Mutating a nanobody against the 13 kDa ribonucleoprotein-associated protein of Eremothecium gossypii

The site on this target posed a problem of mixed chemistry. Its helices and loops placed hydrophobic side chains beside acidic, basic and neutral polar ones, so a binder had to cover nonpolar surface while leaving the neighbouring polar groups with partners or access to water. All structures and all effects on binding described here came from computational prediction, and none was measured at the bench.

Target sequence: MSSTPNPKAFPLADAALTQQILDVVQQASNMRQLKKGANEATKTLNRGISEFIIMAADCEPIEILLHLPLLCEDKNVPYVFVPSRVALGRACGVSRPVIAASITTNDASAIKSQIYAVKDKIETLLI

Starting nanobody (VHH) sequence: QVQLQESGGGLVQPGGSLRLSCAASGRIDDDDPESWFRQAPGKEREFVATAHWEFGRTFYADSVQGRFTVSRDNAKNTVYLQMNSLKPEDTAVYYCAIFRLLDPGDPEAYWGQGTQVTVSS

Co-folded model of the target and the binder:
């Protein structure tokens, strides 16, 4: 695993935030509030149902993800990179890597407060 | 399965222009990013440009921004790299690539054979 993160993977979550993000991803997967994949994440943004977007900083080439930050900015949706697509895949409940995922909106969700706590932290990174 | 063939490389003087082509055999979806990479002798392969056709976005390496443009002709199933204001540091073998997004899973990459571009007096 490289100790030199790709500078295009901005913002990159630190270890503590990464663990919090991955925990929320796992809970969202269990609650069916998760879409996994770069194409599915894009669809949630276009449909206006995304709370925030997670991308993997070790995606090669990373440039295949870079429309997502621009779309998130257009839609005013927070976004963040985590270091490992393998770890993101595990949090998504699959044995394959996941290069991007979207937490979807549900006003009645039992995990709404956890999602919003992560959104607030991500928003402080995007200043 | 997709096969890619680059063409249009050659010898050109500094300040000149070339247009590279990448002809594809097989189905290409607008959802699959299409990219150009290059590799100079003794160096690692480096990113040049990528296009996300479905969403109308293109990205360029800083070293080529403003000089290179990616376009396509869907009728010919062909992607182009227009290279203007060429510099000696642009000398490399240029590769086109398509990244099929499998979601989940790592993207499936299809590479061309490469075309040589030499920028020299």
């Amino acid at each position: 695993m490289s100790s030199t993160p790709n500078p295009k993977a901005f913002p990159l979550a630190d270890a503590a935030l990464t663990q919090q993000i991955l925990d929320v991803v796992q809970q969202a997967s269990n609650m069916r509030q998760l879409k996994k994949g770069a194409n599915e994440a894009t669809k949630t943004l276009n449909r206006g149902i995304s709370e925030f977007i997670i991308m993997a900083a070790d995606c090669e080439p990373i440039e295949i993800l870079l429309h997502l930050p621009l779309l998130c900015e257009d839609k005013n949706v927070p976004y963040v990179f985590v270091p490992s697509r393998v770890a993101l895949g595990r949090a998504c409940g699959v044995s394959r890597p996941v290069i991007a995922a979207s937490i979807t909106t549900n006003d009645a969700s039992a995990i709404k407060s956890q999602i919003y706590a992560v959104k607030d932290k991500i928003e402080t990174l995007l200043i | 399965q997709v096969q890619l063939q680059e063409s249009g490389g050659g010898l050109v003087q500094p300040g000149g222009s070339l247009r590279l082509s990448c002809a594809a055999s097989g189905r290409i979806d607008d959802d699959d990013p299409e990219s150009w990479f290059r590799q100079a002798p003794g160096k690692e392969r480096e990113f040049v440009a990528t296009a996300h056709w479905e969403f109308g976005r293109t990205f360029y390496a800083d070293s080529v921004q403003g000089r290179f443009t990616v376009s396509r002709d869907n009728a010919k199933n062909t992607v182009y790299l227009q290279m203007n204001s060429l510099k000696p540091e642009d000398t490399a073998v240029y590769y086109c690539a398509i990244f099929r997004l499998l979601d989940p899973g790592d993207p499936e990459a299809y590479w061309g054979q490469g075309t040589q571009v030499t920028v020299s007096s």

Residues were numbered sequentially along each chain, not by an antibody numbering scheme. In the starting model, the binder's CDR2 lay along the target helix that included E63 to L71, while CDR3 reached from target P61 and I64 across to N39, R85 and the loop around P97. Each step made a mutation in the reference, meaning the best design up to that point, and was compared with it.

1. D31T replaced a CDR1 aspartate that only grazed target N39. Predicted affinity was higher, and the mutant became the reference. T31 was just as marginal a contact, and elsewhere the salt bridge between binder R57 and target D74 disappeared, so the contacts did not explain the gain. Removing a charge from the acidic stretch of CDR1 may have helped the loop settle.

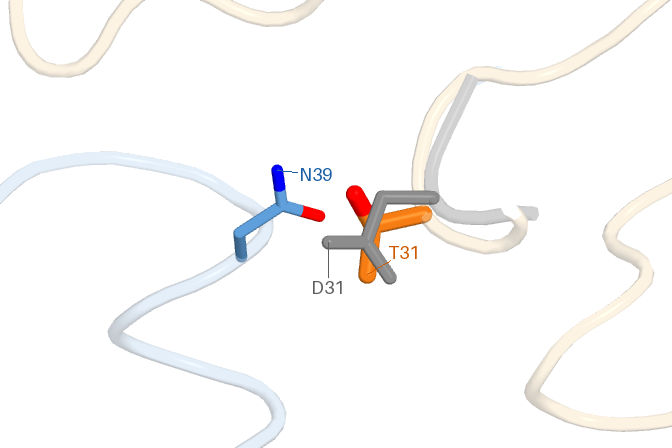
D31T is shown near target N39, with the old side chain in gray, the new one in orange and target residues in blue. The close-ups each come from a single predicted structure, whose polar contacts are dashed; only those that persist from model to model count as bonds in the text.

2. P33A changed a CDR1 proline that rested against target I64. The mutant was predicted to bind more weakly and was set aside. A33 still reached I64, but binder T50 lost target E63, and binder H52 moved its hydrogen bond from the backbone of E63 to that of I64. The rigid proline ring may have helped position the neighbouring residues on the helix.

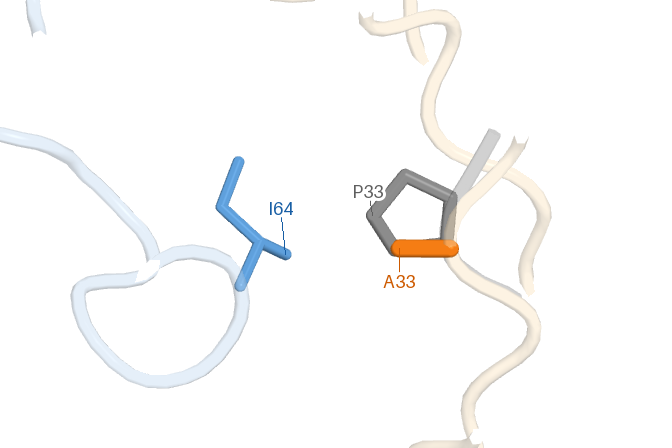
P33A is shown beside target I64.

3. F59K put a lysine in place of a CDR2 phenylalanine that covered target L66, H67 and L70. This was predicted to diminish binding, and F59 stayed. Of those partners, K59 kept only L66, and the contacts of binder T50 and H52 with target E63 were lost as well. A flat ring probably suited this leucine-rich helix face better than a narrow chain with a charged tip.

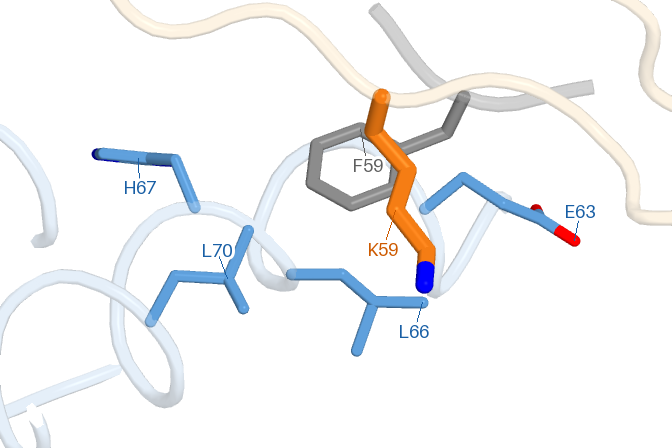
F59K is shown with target E63, L66, H67 and L70.

4. F55E introduced an acid where a CDR2 phenylalanine had leaned on target H67. Predicted affinity was essentially unchanged, so the reference was retained. E55 touched target T42 and formed a hydrogen bond to N46. The R57 salt bridge to target D74 returned, while binder T50 and H52 lost their contacts with E63. The new polar interactions seemed to offset the losses, suggesting that this position could work with either kind of chemistry.

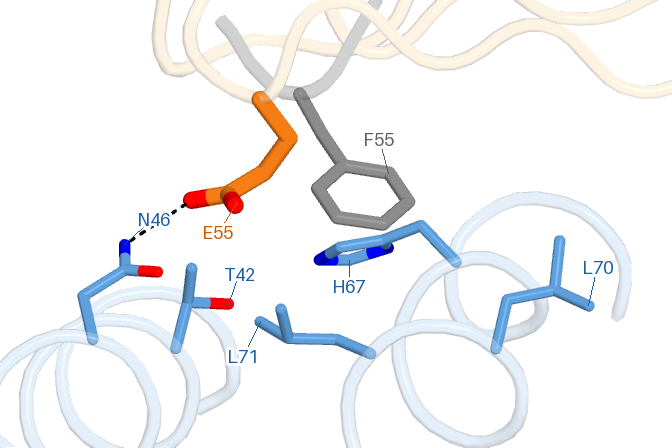
F55E is shown with target T42, N46, H67, L70 and L71.

5. L101R exchanged a CDR3 leucine that lay against target N39 for arginine. The model gave a lower predicted affinity, and the mutation was dropped. R101 made hydrogen bonds to N39 and to the backbone of target I64. Further along the loop, however, binder P104 left target V94, and binder G105 lost its backbone hydrogen bond to target P97. Fitting the long, charged side chain probably displaced CDR3 at a cost that the new bonds did not repay.

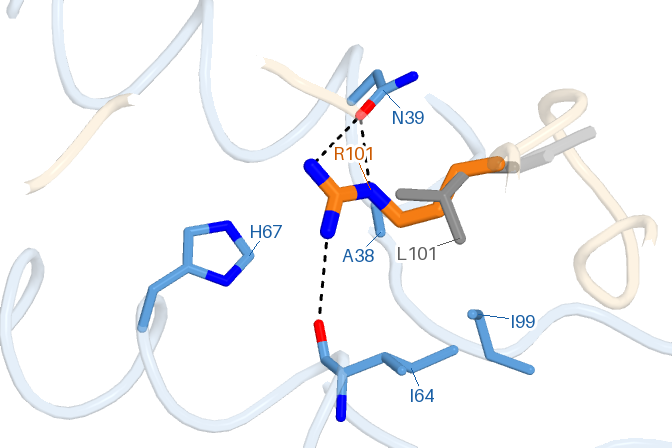
L101R is shown with target A38, N39, I64, H67 and I99.

6. P104S removed a CDR3 proline that contacted target V94. The resulting design was predicted to bind more tightly and became the reference, now carrying D31T and P104S. S104 itself only brushed target V94, R96, P97 and V98. Around it, binder D103 gained a backbone-to-backbone hydrogen bond with target G37, binder L101 reached target I64, and the R57 salt bridge to D74 formed again. The benefit likely came from letting the loop sit differently, more than from direct serine contacts.

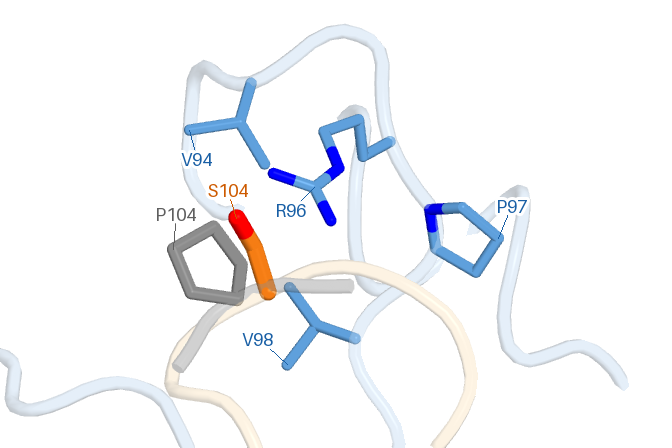
P104S is shown with target V94, R96, P97 and V98.

7. G105V added a branched side chain to a CDR3 glycine whose backbone was hydrogen-bonded to that of target P97. Predicted affinity was far lower, and the glycine was kept. V105 touched target R96 but no longer made the backbone bond, and binder L101 shifted from target N39 to A38. Glycine can approach closely and adopt backbone angles that valine disfavors, and either property could have been needed for pairing with the target loop.

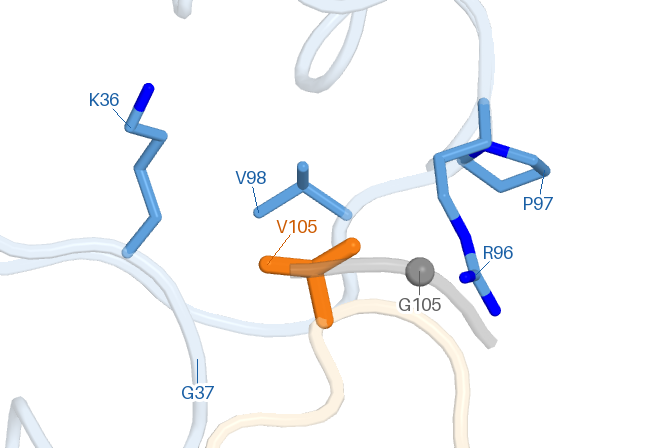
G105V is shown with target K36, G37, R96, P97 and V98, with the old binder laid onto the new pose.

8. F99L shortened a CDR3 side chain that spanned target P61 and I64. The mutant was predicted to bind much more weakly and was not carried forward. L99 retained P61 but lost I64, and binder L101 lost I64 too. Hydrophobic character alone was apparently insufficient here. The breadth of the aromatic ring seemed necessary to bridge the two target residues, and it may also have supported the rest of the loop.

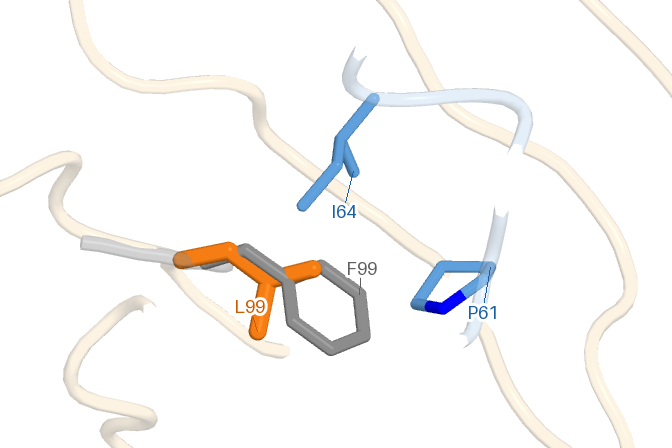
F99L is shown with target P61 and I64.

9. S104G stripped the side chain from the CDR3 serine that lightly touched target V94, R96, P97 and V98. Binding was predicted to be weaker, so S104 remained. G104 formed a backbone hydrogen bond with target K36, but binder L101 lost I64, F59 lost H67, and R57 lost its salt bridge to D74. Greater freedom at this position was thus no benefit in itself, and glycine may have let the loop slip into a less favorable arrangement.

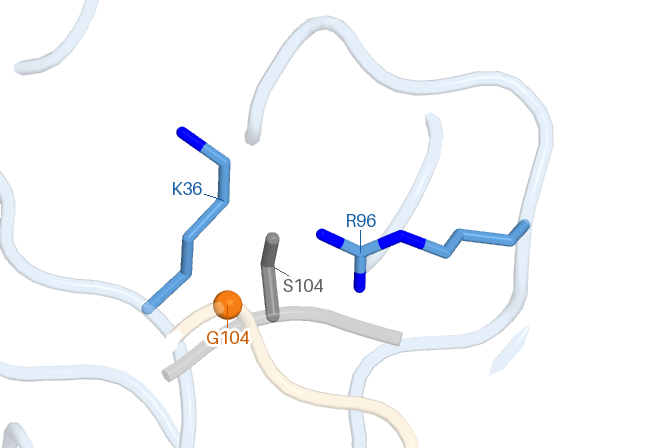
S104G is shown with target K36 and R96, with the old binder laid onto the new pose.

10. D106S neutralized a CDR3 aspartate that lay against target R85 and formed a salt bridge with it. The change was predicted to diminish binding sharply and was discarded. S106 made a hydrogen bond to the backbone of target P97 instead, while the backbone bond between binder D103 and target G37 was among the other losses. A neutral hydroxyl was probably a poor substitute for a charge pair that anchored this part of CDR3.

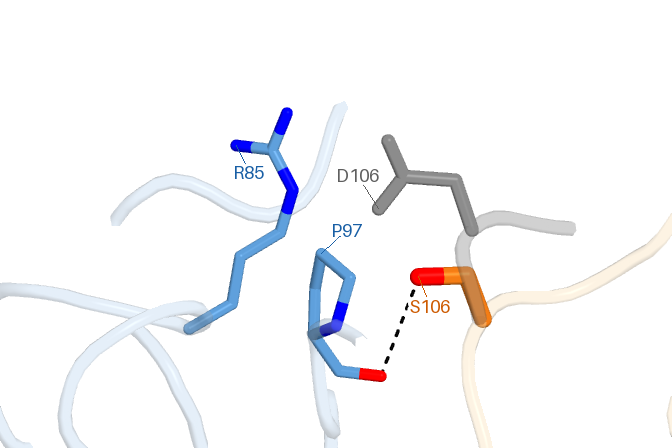
D106S is shown with target R85 and P97.

11. D106W placed a large aromatic residue at the same position, replacing the aspartate paired with target R85. Predicted affinity was much lower than that of the reference, which stood. W106 lay against target R96 and P97 and did not engage R85, and the D103 bond to G37 was again absent. Since a small polar residue and a bulky ring had fared similarly, the missing negative charge was the simplest shared explanation.

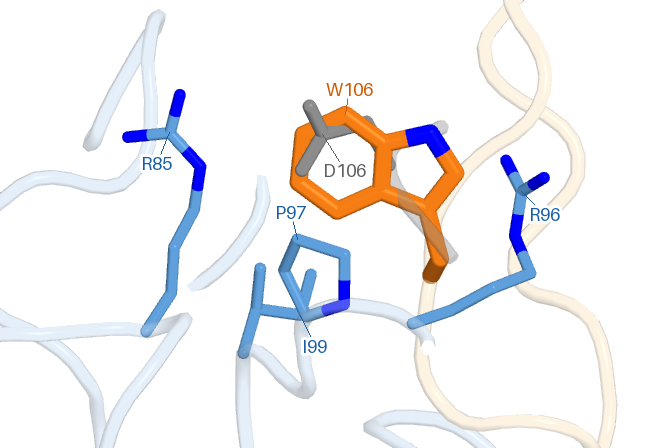
D106W is shown with target R85, R96, P97 and I99.

12. D103W replaced a CDR3 aspartate that shared a backbone hydrogen bond with target G37 and sat close to the like charge of target E40. This design was predicted to bind far more weakly, and D103 was retained. W103 found no stable contact with the target, and binder L101 no longer nestled against N39, although its backbone gained a hydrogen bond there. Any relief from charge repulsion was apparently outweighed by losing the G37 pairing, perhaps because the bulky ring could not fit in the same loop geometry.

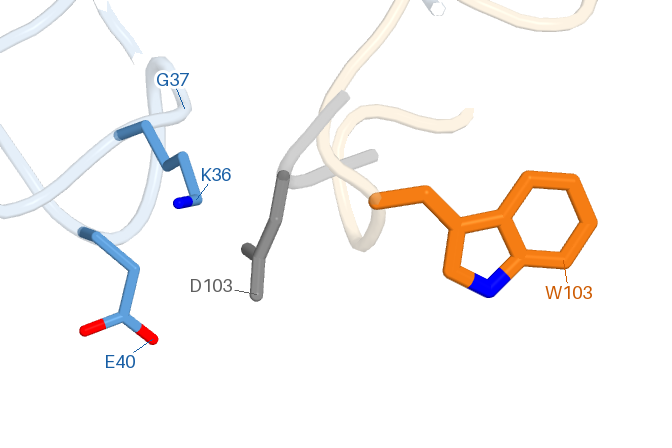
D103W is shown with target K36, G37 and E40.

13. S104N put a larger polar side chain in place of the serine that skimmed target V94 and R96 to V98. Predicted affinity came out lower, leaving the reference as it was. N104 made only glancing contact with the same residues and with target K36, while binder R57 lost D74 and F59 lost H67. The local contacts offered little explanation. Serine had outperformed proline, glycine and asparagine, perhaps by combining small size with moderate flexibility.

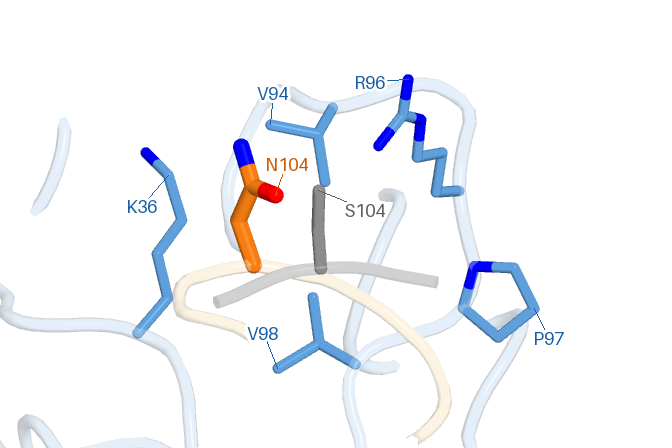
S104N is shown with target K36, V94, R96, P97 and V98.

14. L101I moved the branch point of the CDR3 leucine that contacted target N39 and I64. The isomer was predicted to bind more weakly and was not adopted. I101 kept both partners and added target A38, with no changes elsewhere, so the contacts did not account for the result. Together with the arginine variant, it suggested that the loop was sensitive to side-chain shape here and accommodated leucine most easily.

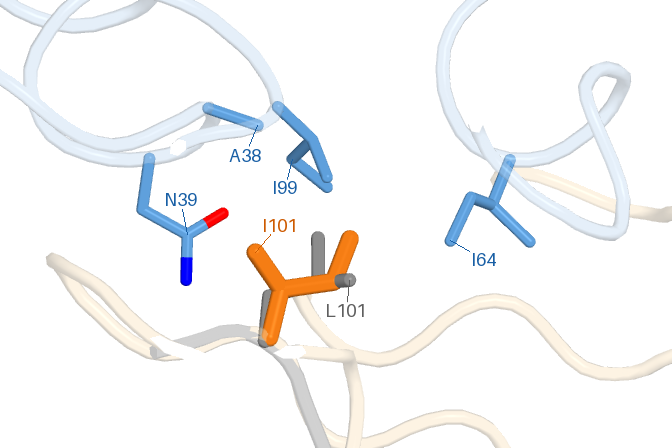
L101I is shown with target A38, N39, I64 and I99.

15. R57Y replaced a CDR2 arginine that touched target L70 and formed a salt bridge with D74. The mutation was predicted to boost binding and joined D31T and P104S in the reference. Y57 gave up the salt bridge but lay against both H67 and L70. Binder F55 also gained target L71, and S104 gained a hydrogen bond to target R96. An aromatic ring probably served this helix face better than a charge pair that had come and gone over earlier steps.

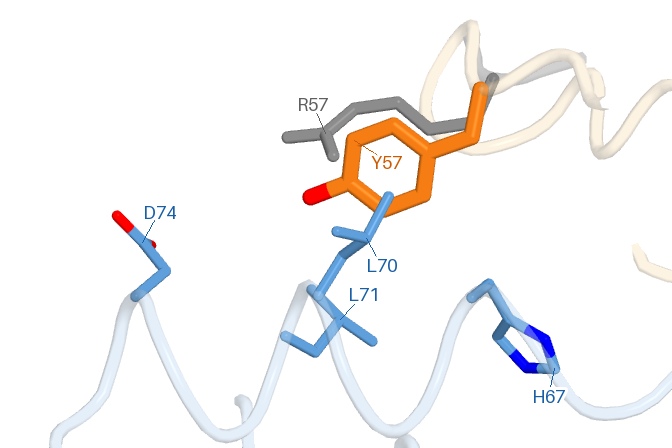
R57Y is shown with target H67, L70, L71 and D74.

16. P107G removed the ring of a CDR3 proline that sat against target I64 and I99. Predicted affinity was far lower, and the proline was kept. G107 had no persistent target contact, binder L101 lost N39 and I64, and G105 lost its backbone bond to P97. The proline likely both filled a hydrophobic space and held the loop in shape.

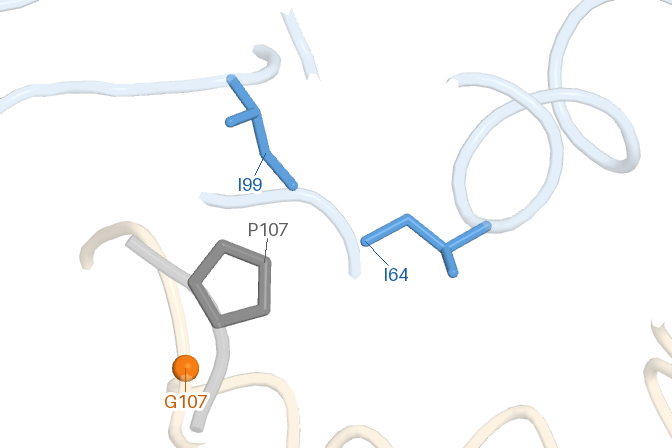
P107G is shown with target I64 and I99.

The best design overall was the reference from step 15, carrying D31T, R57Y and P104S. It was predicted to bind far more tightly than the starting nanobody, and its interface was modelled with confidence.

Final sequence: QVQLQESGGGLVQPGGSLRLSCAASGRIDDTDPESWFRQAPGKEREFVATAHWEFGYTFYADSVQGRFTVSRDNAKNTVYLQMNSLKPEDTAVYYCAIFRLLDSGDPEAYWGQGTQVTVSS

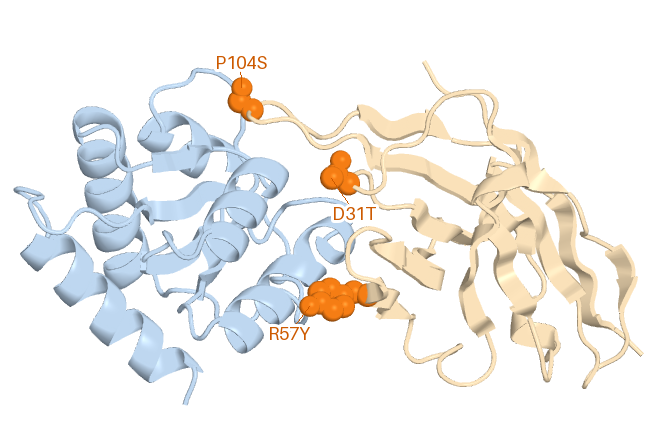
The whole final complex is shown with the target in pale blue, the binder in pale orange and the side chains that differ from the start as orange spheres.

The predictions favored a binder that enclosed target I64 with well-fitted nonpolar side chains: the broad ring of F99, which also covered target P61, prolines at 33 and 107, and leucine at 101. Along target H67 and L70 and the neighbouring L66, they favored aromatic residues at binder positions 57 and 59, even at the expense of the D74 salt bridge. Position 55 accepted either phenylalanine or glutamate, and threonine was preferred to aspartate at 31 for unclear reasons. Binder F37, F47, T50 and H52 contacted target P61, E63 and H67 but were never varied.

On the polar side, the predictions favored aspartate at 106 opposite target R85, glycine at 105 for backbone pairing with P97, serine at 104 near R96, and aspartate over tryptophan at 103 beside G37. They argued most strongly against adding bulk at 103 or 105, shrinking 99 or 107, and removing the charge at 106. New hydrogen bonds were generally not worth pursuing when they disturbed the existing fit of CDR3.